# A minibinder at the strand edge of a DUF4417 protein

A phenylalanine in a loop of the target, a DUF4417 domain-containing protein, gave this site its character. The strand and both helices of a 78-residue minibinder converged on its aromatic ring. All structures and binding effects described here were predicted by computation, and none were measured.

Target sequence: MKSKDYRSNPLFLRNEFETEGKFQFPRIRKQDVDLFKIRLISATDAKYNDSEENRKKGLHFFVDDYKFLAAYNNPEKFLEKVSQYMFACTPDFSAYADMNYWRQIESVGHSRWCGAFWQSQGVKVIPTIGWSTKASYDFCFDAVEKGSTVAIGMIGCKHAKEEFLAGYREMLRRIEPEAILCVGRPFEEMEGNIIAVDYPAFGKVGR

Starting binder sequence: ARRVVIDIIISPDDDDDDNEEAIRILRAAYREIRDQYRRVRRELRDSGGDDSDELAYDLRYLRRLLKLYRRWIRRRQR

Structure prediction before any mutation:
């Protein structure tokens, strides 16, 4: 393979999709998803050629990161799994406070890229939104079309309650989500149109 | 809080095909949003300018929610 062929590879450049904001994250378009009485399946339980029953579910990624690194690293193969389901939340790549700032930015960029790729292939996509410290507000809400339905996780929440709520309120101001798919039980103080799916303990969501 | 909090909890094992139950729940939420819309509208009228930008924003958001819930209800009535 010649150098010019390698440099034109879309998976090397990752520049195929429209971007938004100073970090040039791929943009996630607003999609109409009916969240009432939905069922979810985790990325841990999802499999190729899944059952008819499971294909009626929405896919979420509130599981350990290493279980879905292929969503970014081998995206065309992983798409075969994702495209089976009614919709997919974008991967929840970690952006913790003790990660270097650039690593947190990279995680968000990878999540947005996966979402844009899936949308380009006809998958219904719900962006997963997360934050670390207030410094992450500079990037973690970027490249989501205002009014979009978004996903958040209460499972395994690492924040003190006040810190979580500050980021949640900032999400509301920046994104103005039409609806919020909440995996886990929300706090009473959370405003907005919240559709909560009450899951047992976080991590590997067993059946 | 300044806006209606809609908090619909879904169990993974619940029967999700009961359209009549779904419509009843959605209509109850719609009425709650409508009542909050009317209260915010009165508050905006009575405010004399204080906080009017925040109240106007809340009113637009509540109007969008009313449209969304009507759409969800209509899908199930088909």
């Amino acid at each position: 393979m010649k150098s010019k062929d390698y440099r034109s590879n879309p998976l090397f450049l990752r520049n195929e999709f429209e971007t938004e904001g100073k970090f040039q994250f791929p943009r996630i378009r607003k999609q109409d998803v009916d969240l009432f009485k939905i069922r979810l399946i985790s990325a841990t339980d999802a499999k190729y050629n899944d059952s008819e029953e499971n294909r009626k579910k929405g896919l979420h990624f509130f599981v350990d990161d290493y279980k879905f690194l292929a969503a970014y690293n081998n995206p065309e193969k992983f798409l075969e799994k994702v495209s089976q389901y009614m919709f997919a939340c974008t991967p929840d790549f970690s952006a913790y406070a003790d990660m270097n700032y650039w690593r947190q930015i990279e995680s968000v960029g990878h999540s947005r890229w996966c979402g844009a790729f899936w949308q380009s292939q006809g998958v219904k996509v719900i962006p997963t939104i997360g934050w670390s410290t207030k410094a992450s507000y500079d990037f973690c809400f970027d490249a989501v079309e205002k009014g979009s339905t978004v996903a958040i996780g209460m499972i395994g929440c690492k924040h003190a309650k006040e810190e979580f709520l500050a980021g949640y309120r900032e999400m509301l101001r920046r994104i103005e989500p039409e609806a919020i798919l909440c995996v886990g039980r929300p706090f009473e103080e959370m405003e907005g149109n919240i559709i909560a799916v009450d899951y047992p303990a976080f991590g590997k969501v067993g059946r | 809080a300044r806006r209606v909090v809609i908090d619909i909890i879904i169990s993974p094992d619940d029967d999700d095909d009961d359209n009549e139950e779904a419509i009843r729940i959605l209509r109850a939420a719609y009425r709650e949003i409508r009542d909050q819309y009317r209260r915010v509208r009165r508050e905006l009228r009575d405010s004399g300018g204080d906080d009017s930008d925040e109240l106007a924003y809340d009113l637009r958001y509540l109007r969008r929610l009313l449209k969304l819930y009507r759409r969800w209800i209509r899908r199930r009535q088909r």

That phenylalanine, Phe36, lay against binder residues Ile8, Ile10, Ala22, Ile25, Leu26 and Arg76. Beside it, the binder's strand paired through backbone hydrogen bonds with the target segment from Gly192 to Asp198. The binder's second helix covered target Asn193 and formed salt bridges with target Asp32, Asp34 and Glu178. A script chose the substitutions, and each trial was compared with the working design, the best one up to that point.

## The helices and the phenylalanine loop

The first trial put glutamate in place of Asp46 in the binder's first helix, and predicted affinity decreased. The aspartate had made no lasting contact with the target, and the variant could not be placed reliably, so the contacts did not explain the loss. Asp46 stayed.

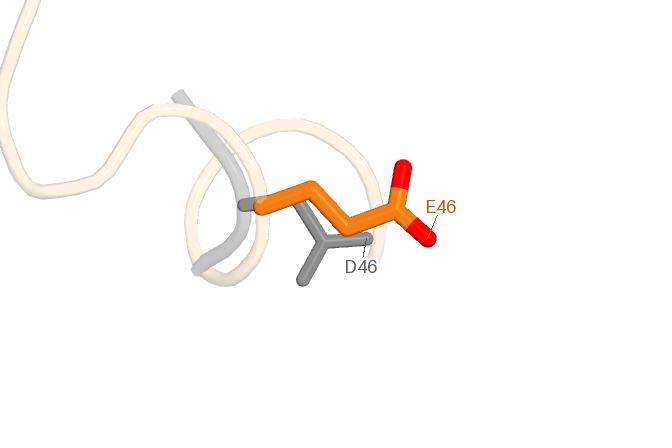
Glutamate (orange) in place of binder Asp46 (gray), overlaid on the earlier pose, with no target residue (blue in other close-ups) near enough to draw. Each close-up shows one of several predicted models, with close polar atoms joined by dashes; a bond that most other predictions lack is treated as absent in the text.

With arginine in place of Ala22, also in the first helix, the binder was predicted to bind worse. Alanine had rested against target Phe36, whereas the arginine variant had an uncertain binding position and was dropped. A long, positive side chain may have been crowded here, or repelled by neighbouring target Lys37.

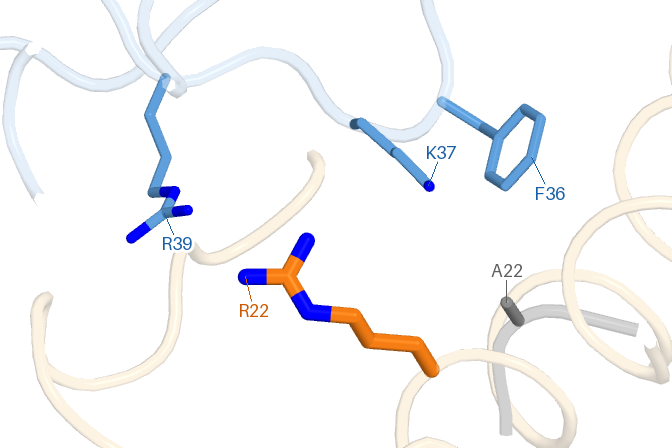
Arginine in place of binder Ala22, with target Phe36, Lys37 and Arg39.

Glutamine in place of Asp58, in the binder's second helix, left the ranking about the same. Asp58 had no regular partner on the target, and the variant's modelled complex was too uncertain to interpret. Removing this charge brought no evident advantage, and the working design stood.

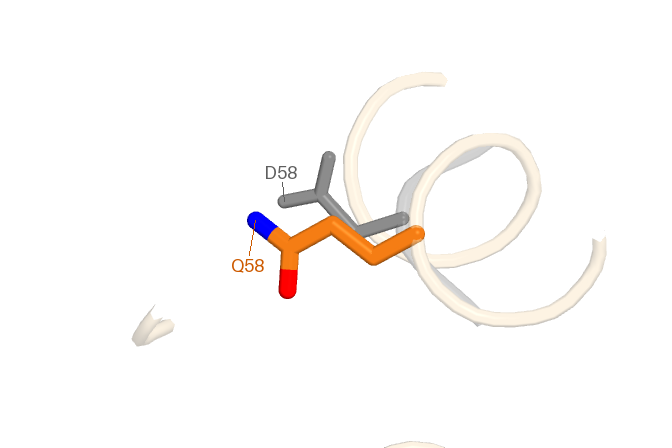
Glutamine in place of binder Asp58, with no target residue close enough to show.

Aspartate in place of the binder's Ala22 increased predicted affinity greatly. Like alanine, it touched target Phe36, but it also lay against target Lys37 and formed a salt bridge with it. Binder Arg76 lost its hydrogen bond to the Phe36 backbone. Taken with the arginine result, this suggested that position 22 suited a short, negative side chain that could meet the lysine without crowding the ring. Asp22 entered the working design.

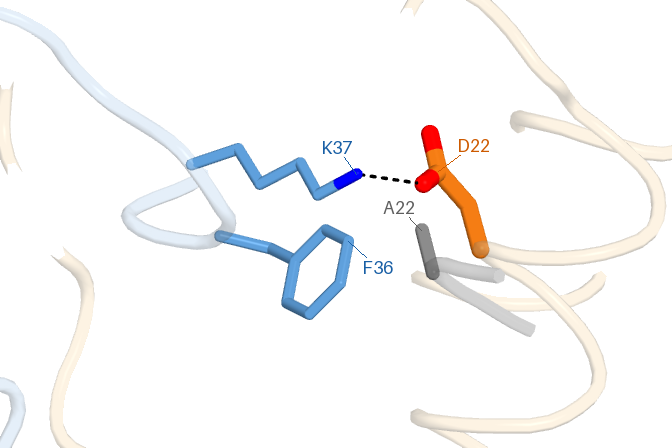
Aspartate in place of binder Ala22, with target Phe36 and Lys37.

One helical turn along, arginine in place of the binder's Leu26 ranked far lower. Leucine had formed part of the nonpolar surface around target Phe36, and no dependable complex emerged with arginine. A charged group was probably a poor replacement for hydrocarbon against the ring, particularly near target Lys37. Leu26 was retained.

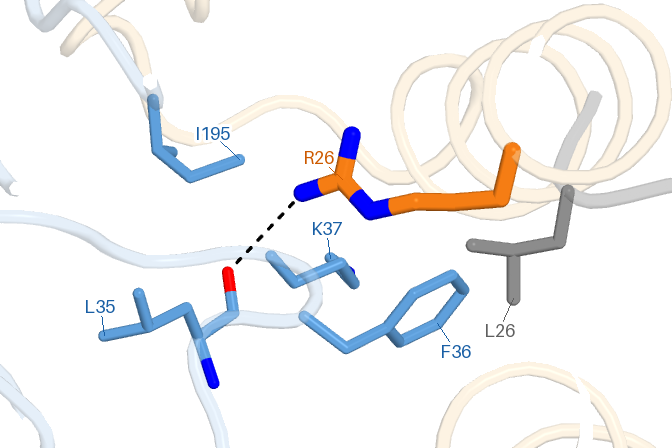
Arginine in place of binder Leu26, with target Leu35, Phe36, Lys37 and Ile195.

Tyrosine in place of Leu68, on the binder's second helix, lowered predicted affinity. It preserved leucine's contact with target Glu178 and reached Ala179 as well, while binder Tyr61 gained contact with target Gly192. However, binder Trp72 exchanged target Leu35 and Ile195 for Asp32 and Val33, and binder Arg75 lost its salt bridge to target Asp34. The larger ring seemed to unsettle its neighbours, and it was not kept.

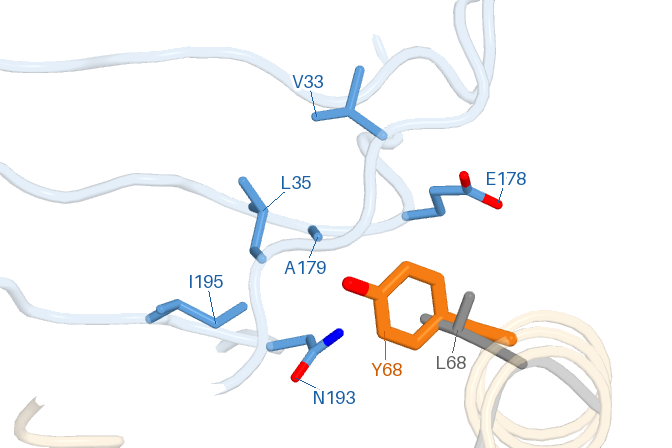
Tyrosine in place of binder Leu68, with target Val33, Leu35, Glu178, Ala179, Asn193 and Ile195.

## The loops flanking the binder's strand

With asparagine in place of Arg3, in the binder's N-terminal loop, the design ranked lower. In the working design, Arg3 lay against target Leu172 and made a backbone hydrogen bond to target Glu191. Asparagine merely rested against Glu191. Lost reach, or lost positive charge beside an acidic loop, could have accounted for the decline. Arg3 remained.

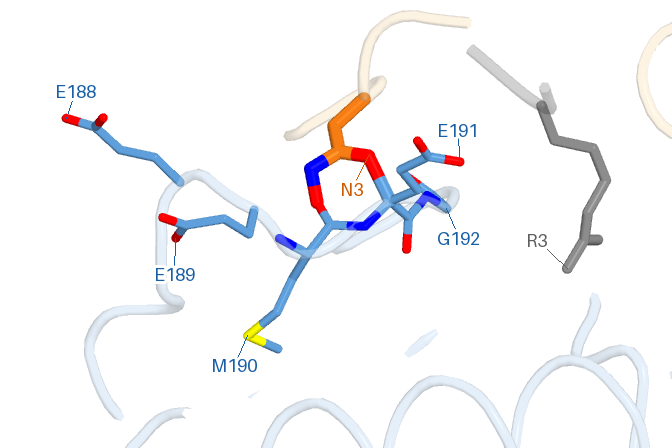
Asparagine in place of binder Arg3, with the earlier binder overlaid on the new pose beside target Glu188 through Gly192.

The next trial put alanine in place of Arg3, and this binder too was predicted to bind worse. Arginine's contacts gave way to a glancing touch on target Gly192, and binder Ile10 lost contact with target Ile195. Both shorter, neutral replacements thus pointed to a role for arginine's length or charge, without distinguishing the two. Alanine was discarded.

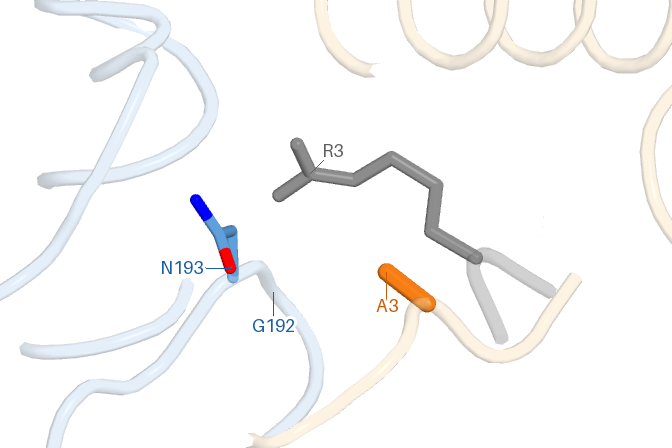
Alanine in place of binder Arg3, with the earlier binder overlaid on the new pose beside target Gly192 and Asn193.

Proline in place of Arg2, combined with methionine in place of Tyr61 on the binder's second helix, left predicted affinity essentially unchanged. Arg2 had only grazed target Glu191, whereas Pro2 formed a backbone hydrogen bond with target Gly192. Met61 gave up tyrosine's hydrogen bond to the backbone of target Asn193 and scarcely reached target Glu176.

The binder also shifted. Its Ala1 and Arg3 gained contacts with target Glu191 and Glu188, respectively, while its Ile8 lost backbone pairing with target Ile194 and its Ile10 left target Lys37 and Ile195. Gains at one end may have offset losses farther along the strand. Neither substitution was isolated, and neither was carried forward.

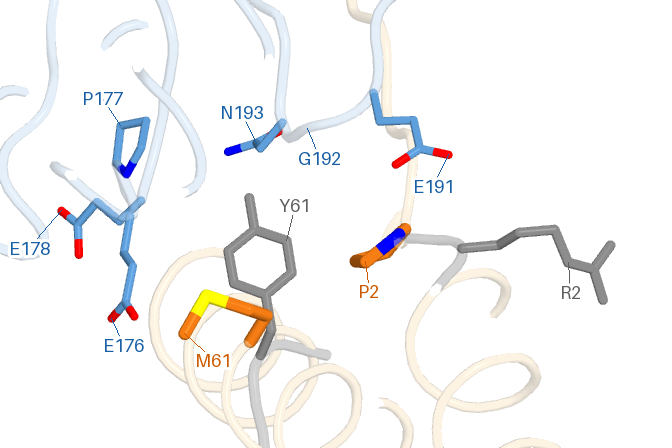
Proline in place of binder Arg2 and methionine in place of binder Tyr61, with target Glu176 through Glu178 and Glu191 through Asn193.

Phenylalanine in place of Arg2, together with arginine in place of Pro12 in the loop after the binder's strand, decreased predicted affinity sharply. Arg2 had brushed target Glu191 and Pro12 had leaned on target Asp198, but the variant's position on the target was unresolved. Losing proline might have loosened the loop, although either substitution could have been responsible. Both were dropped.

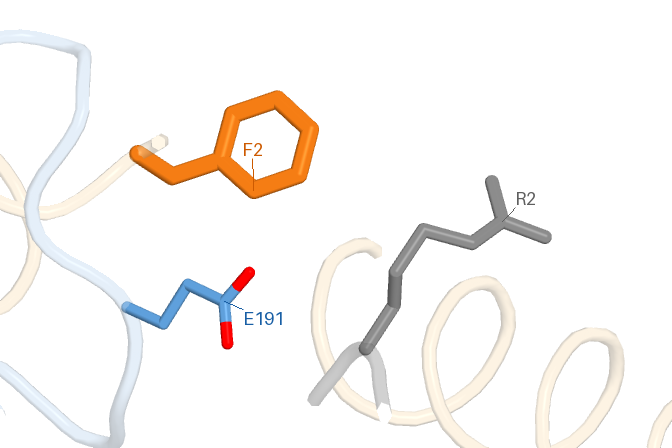
Phenylalanine in place of binder Arg2, overlaid on the earlier pose beside target Glu191.

## The paired strands and their surroundings

Glutamine in place of Leu65, on the binder's second helix, ranked lower. Leucine had covered target Asn193. Glutamine kept that contact and added hydrogen bonds to Asn193 and the backbone of target Glu178. An amide must shed water to enter an interface, and the new bonds may not have repaid that cost. The working design kept leucine.

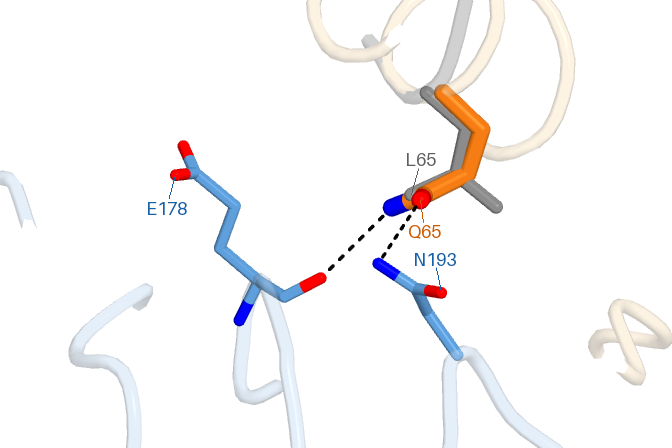
Glutamine in place of binder Leu65, with target Glu178 and Asn193.

With lysine in place of Val5 and valine in place of Asp7, both in its strand, the binder was predicted to bind better. Lys5 maintained the contact with target Glu191 and added a hydrogen bond to the backbone of target Glu188. Asp7 had barely reached target Gly192 and Ile194, whereas Val7 settled against Ile194. Binder Arg76 also regained its hydrogen bond to the backbone of target Phe36.

Lysine plausibly suited the acidic loop, and valine, a good strand former, suited its nonpolar neighbour. Their contributions could not be separated, and both joined the working design.

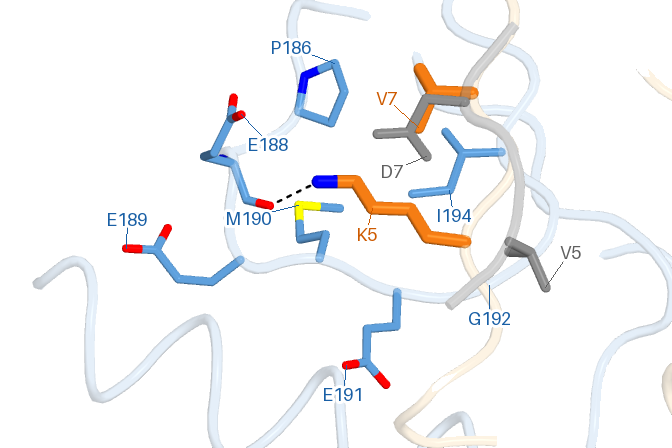
Lysine in place of binder Val5 and valine in place of binder Asp7, with target residues including Glu188, Glu191, Gly192 and Ile194.

Asparagine in place of Asp18, in the loop before the binder's first helix, made no appreciable difference to the ranking. Neither side chain engaged the target consistently, which fitted the neutral result. Asp18 was left as it was.

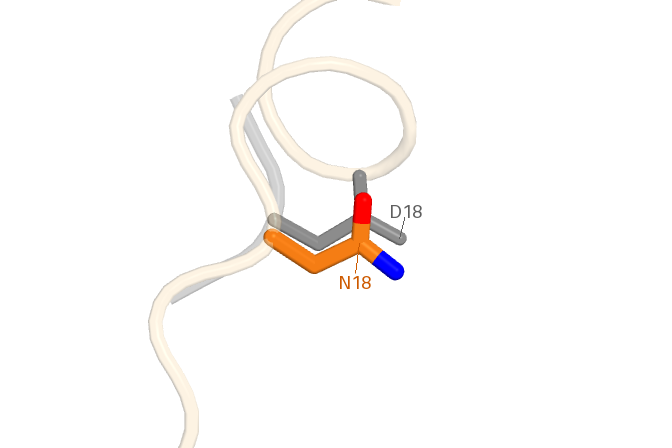
Asparagine in place of binder Asp18, with no target residue within drawing range.

With serine in place of Ile10 in the binder's strand, predicted affinity held about level. Isoleucine had contacted target Phe36, Lys37 and Ile195 and paired through its backbone with target Ala196 and Asp198. Serine retained only the Ala196 pairing. Elsewhere, binder Tyr61 met target Gly192 and binder Arg64 hydrogen-bonded to the backbone of target Glu176, while binder Arg76 lost its bond to the Phe36 backbone. The contacts did not readily explain why so much lost packing was tolerated. Ile10 stayed.

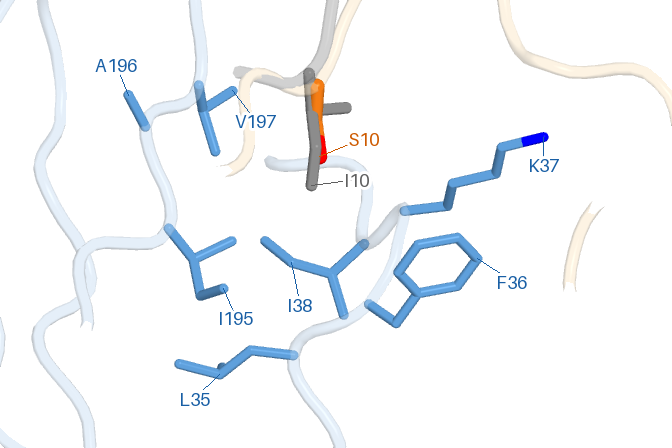
Serine in place of binder Ile10, with target Leu35 through Ile38 and Ile195 through Val197.

Alanine in place of Tyr61, on the binder's second helix, increased predicted affinity. Tyrosine had hydrogen-bonded to the backbone of target Pro177 and Asn193. Alanine made no persistent contact, but binder Ile6 now rested against Asn193. Removing the ring may have let the strand sit more closely. The earlier methionine was larger than alanine and came with another substitution, so its neutral result did not contradict this reading. Ala61 was carried forward.

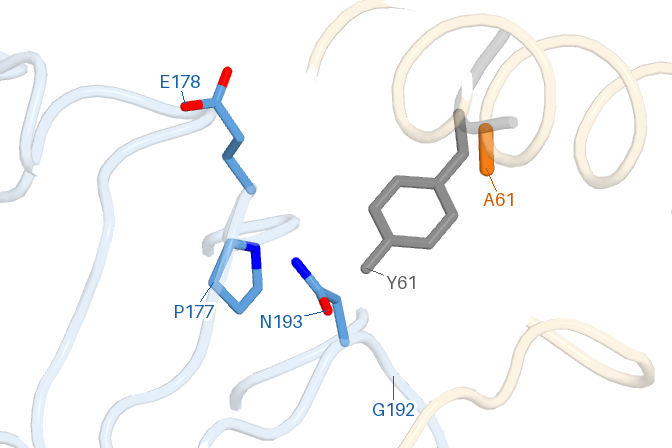
Alanine in place of binder Tyr61, with target Pro177, Glu178, Gly192 and Asn193.

Tryptophan in place of Tyr69, on the same helix, ranked far lower. Tyrosine had both lain against target Asn193 and hydrogen-bonded to it. Tryptophan hardly touched that residue, and binder Ile6 lost its contact there too. The broader indole, lacking tyrosine's hydroxyl, apparently could not reproduce the fit, and Tyr69 was kept.

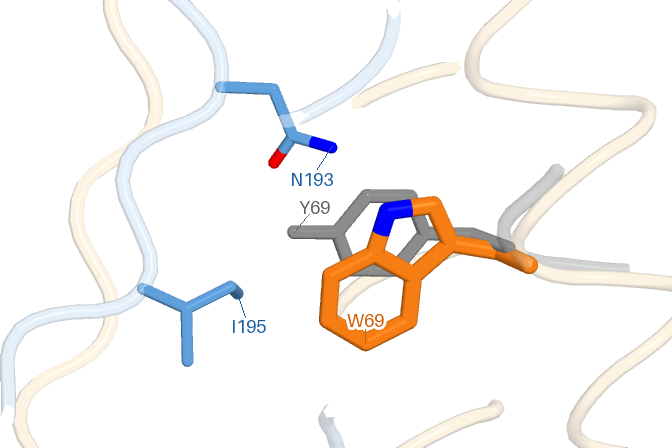
Tryptophan in place of binder Tyr69, with target Asn193 and Ile195.

## The interface as a whole

The best design carried lysine in place of Val5, valine in place of Asp7, aspartate in place of Ala22 and alanine in place of Tyr61. It ranked far higher than the starting binder, and its interface was predicted with confidence.

Final binder sequence: ARRVKIVIIISPDDDDDDNEEDIRILRAAYREIRDQYRRVRRELRDSGGDDSDELAYDLRALRRLLKLYRRWIRRRQR

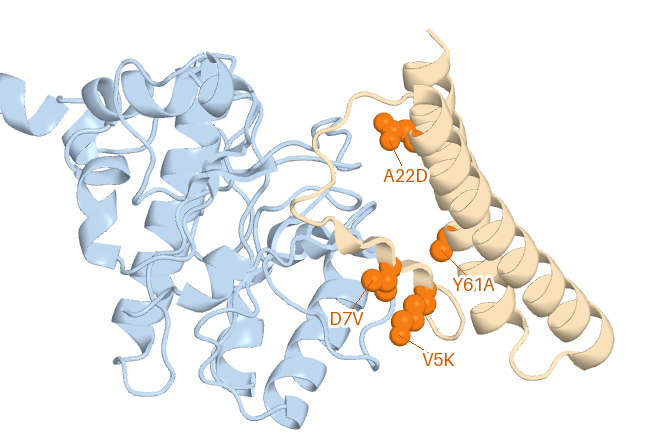
The final complex, with the target pale blue, the binder pale orange and the substituted side chains as orange spheres.

The predictions favored a binder strand paired with target Gly192 through Asp198 by the backbones of Val4, Ile6, Ile8 and Ile10. Along that edge, they preferred the binder's long, positive Arg3 and its combination of Lys5 with nonpolar Val7. Around target Phe36, they favored a nonpolar surface, supplied by binder Ile8, Ile25, Leu26 and Trp72, with a short acid at position 22 to meet target Lys37. Binder position 10 tolerated serine.

On the binder's second helix, the preferred arrangement had a small residue at 61, leucines at 65 and 68, and Tyr69 bonded to target Asn193. Binder Arg71, Arg75 and Arg76 bridged to the target's acids, though they were never varied. The predictions argued against arginine at binder positions 22 and 26, short neutral residues at 3, a polar amide at 65, and bulkier side chains at 68 and 69.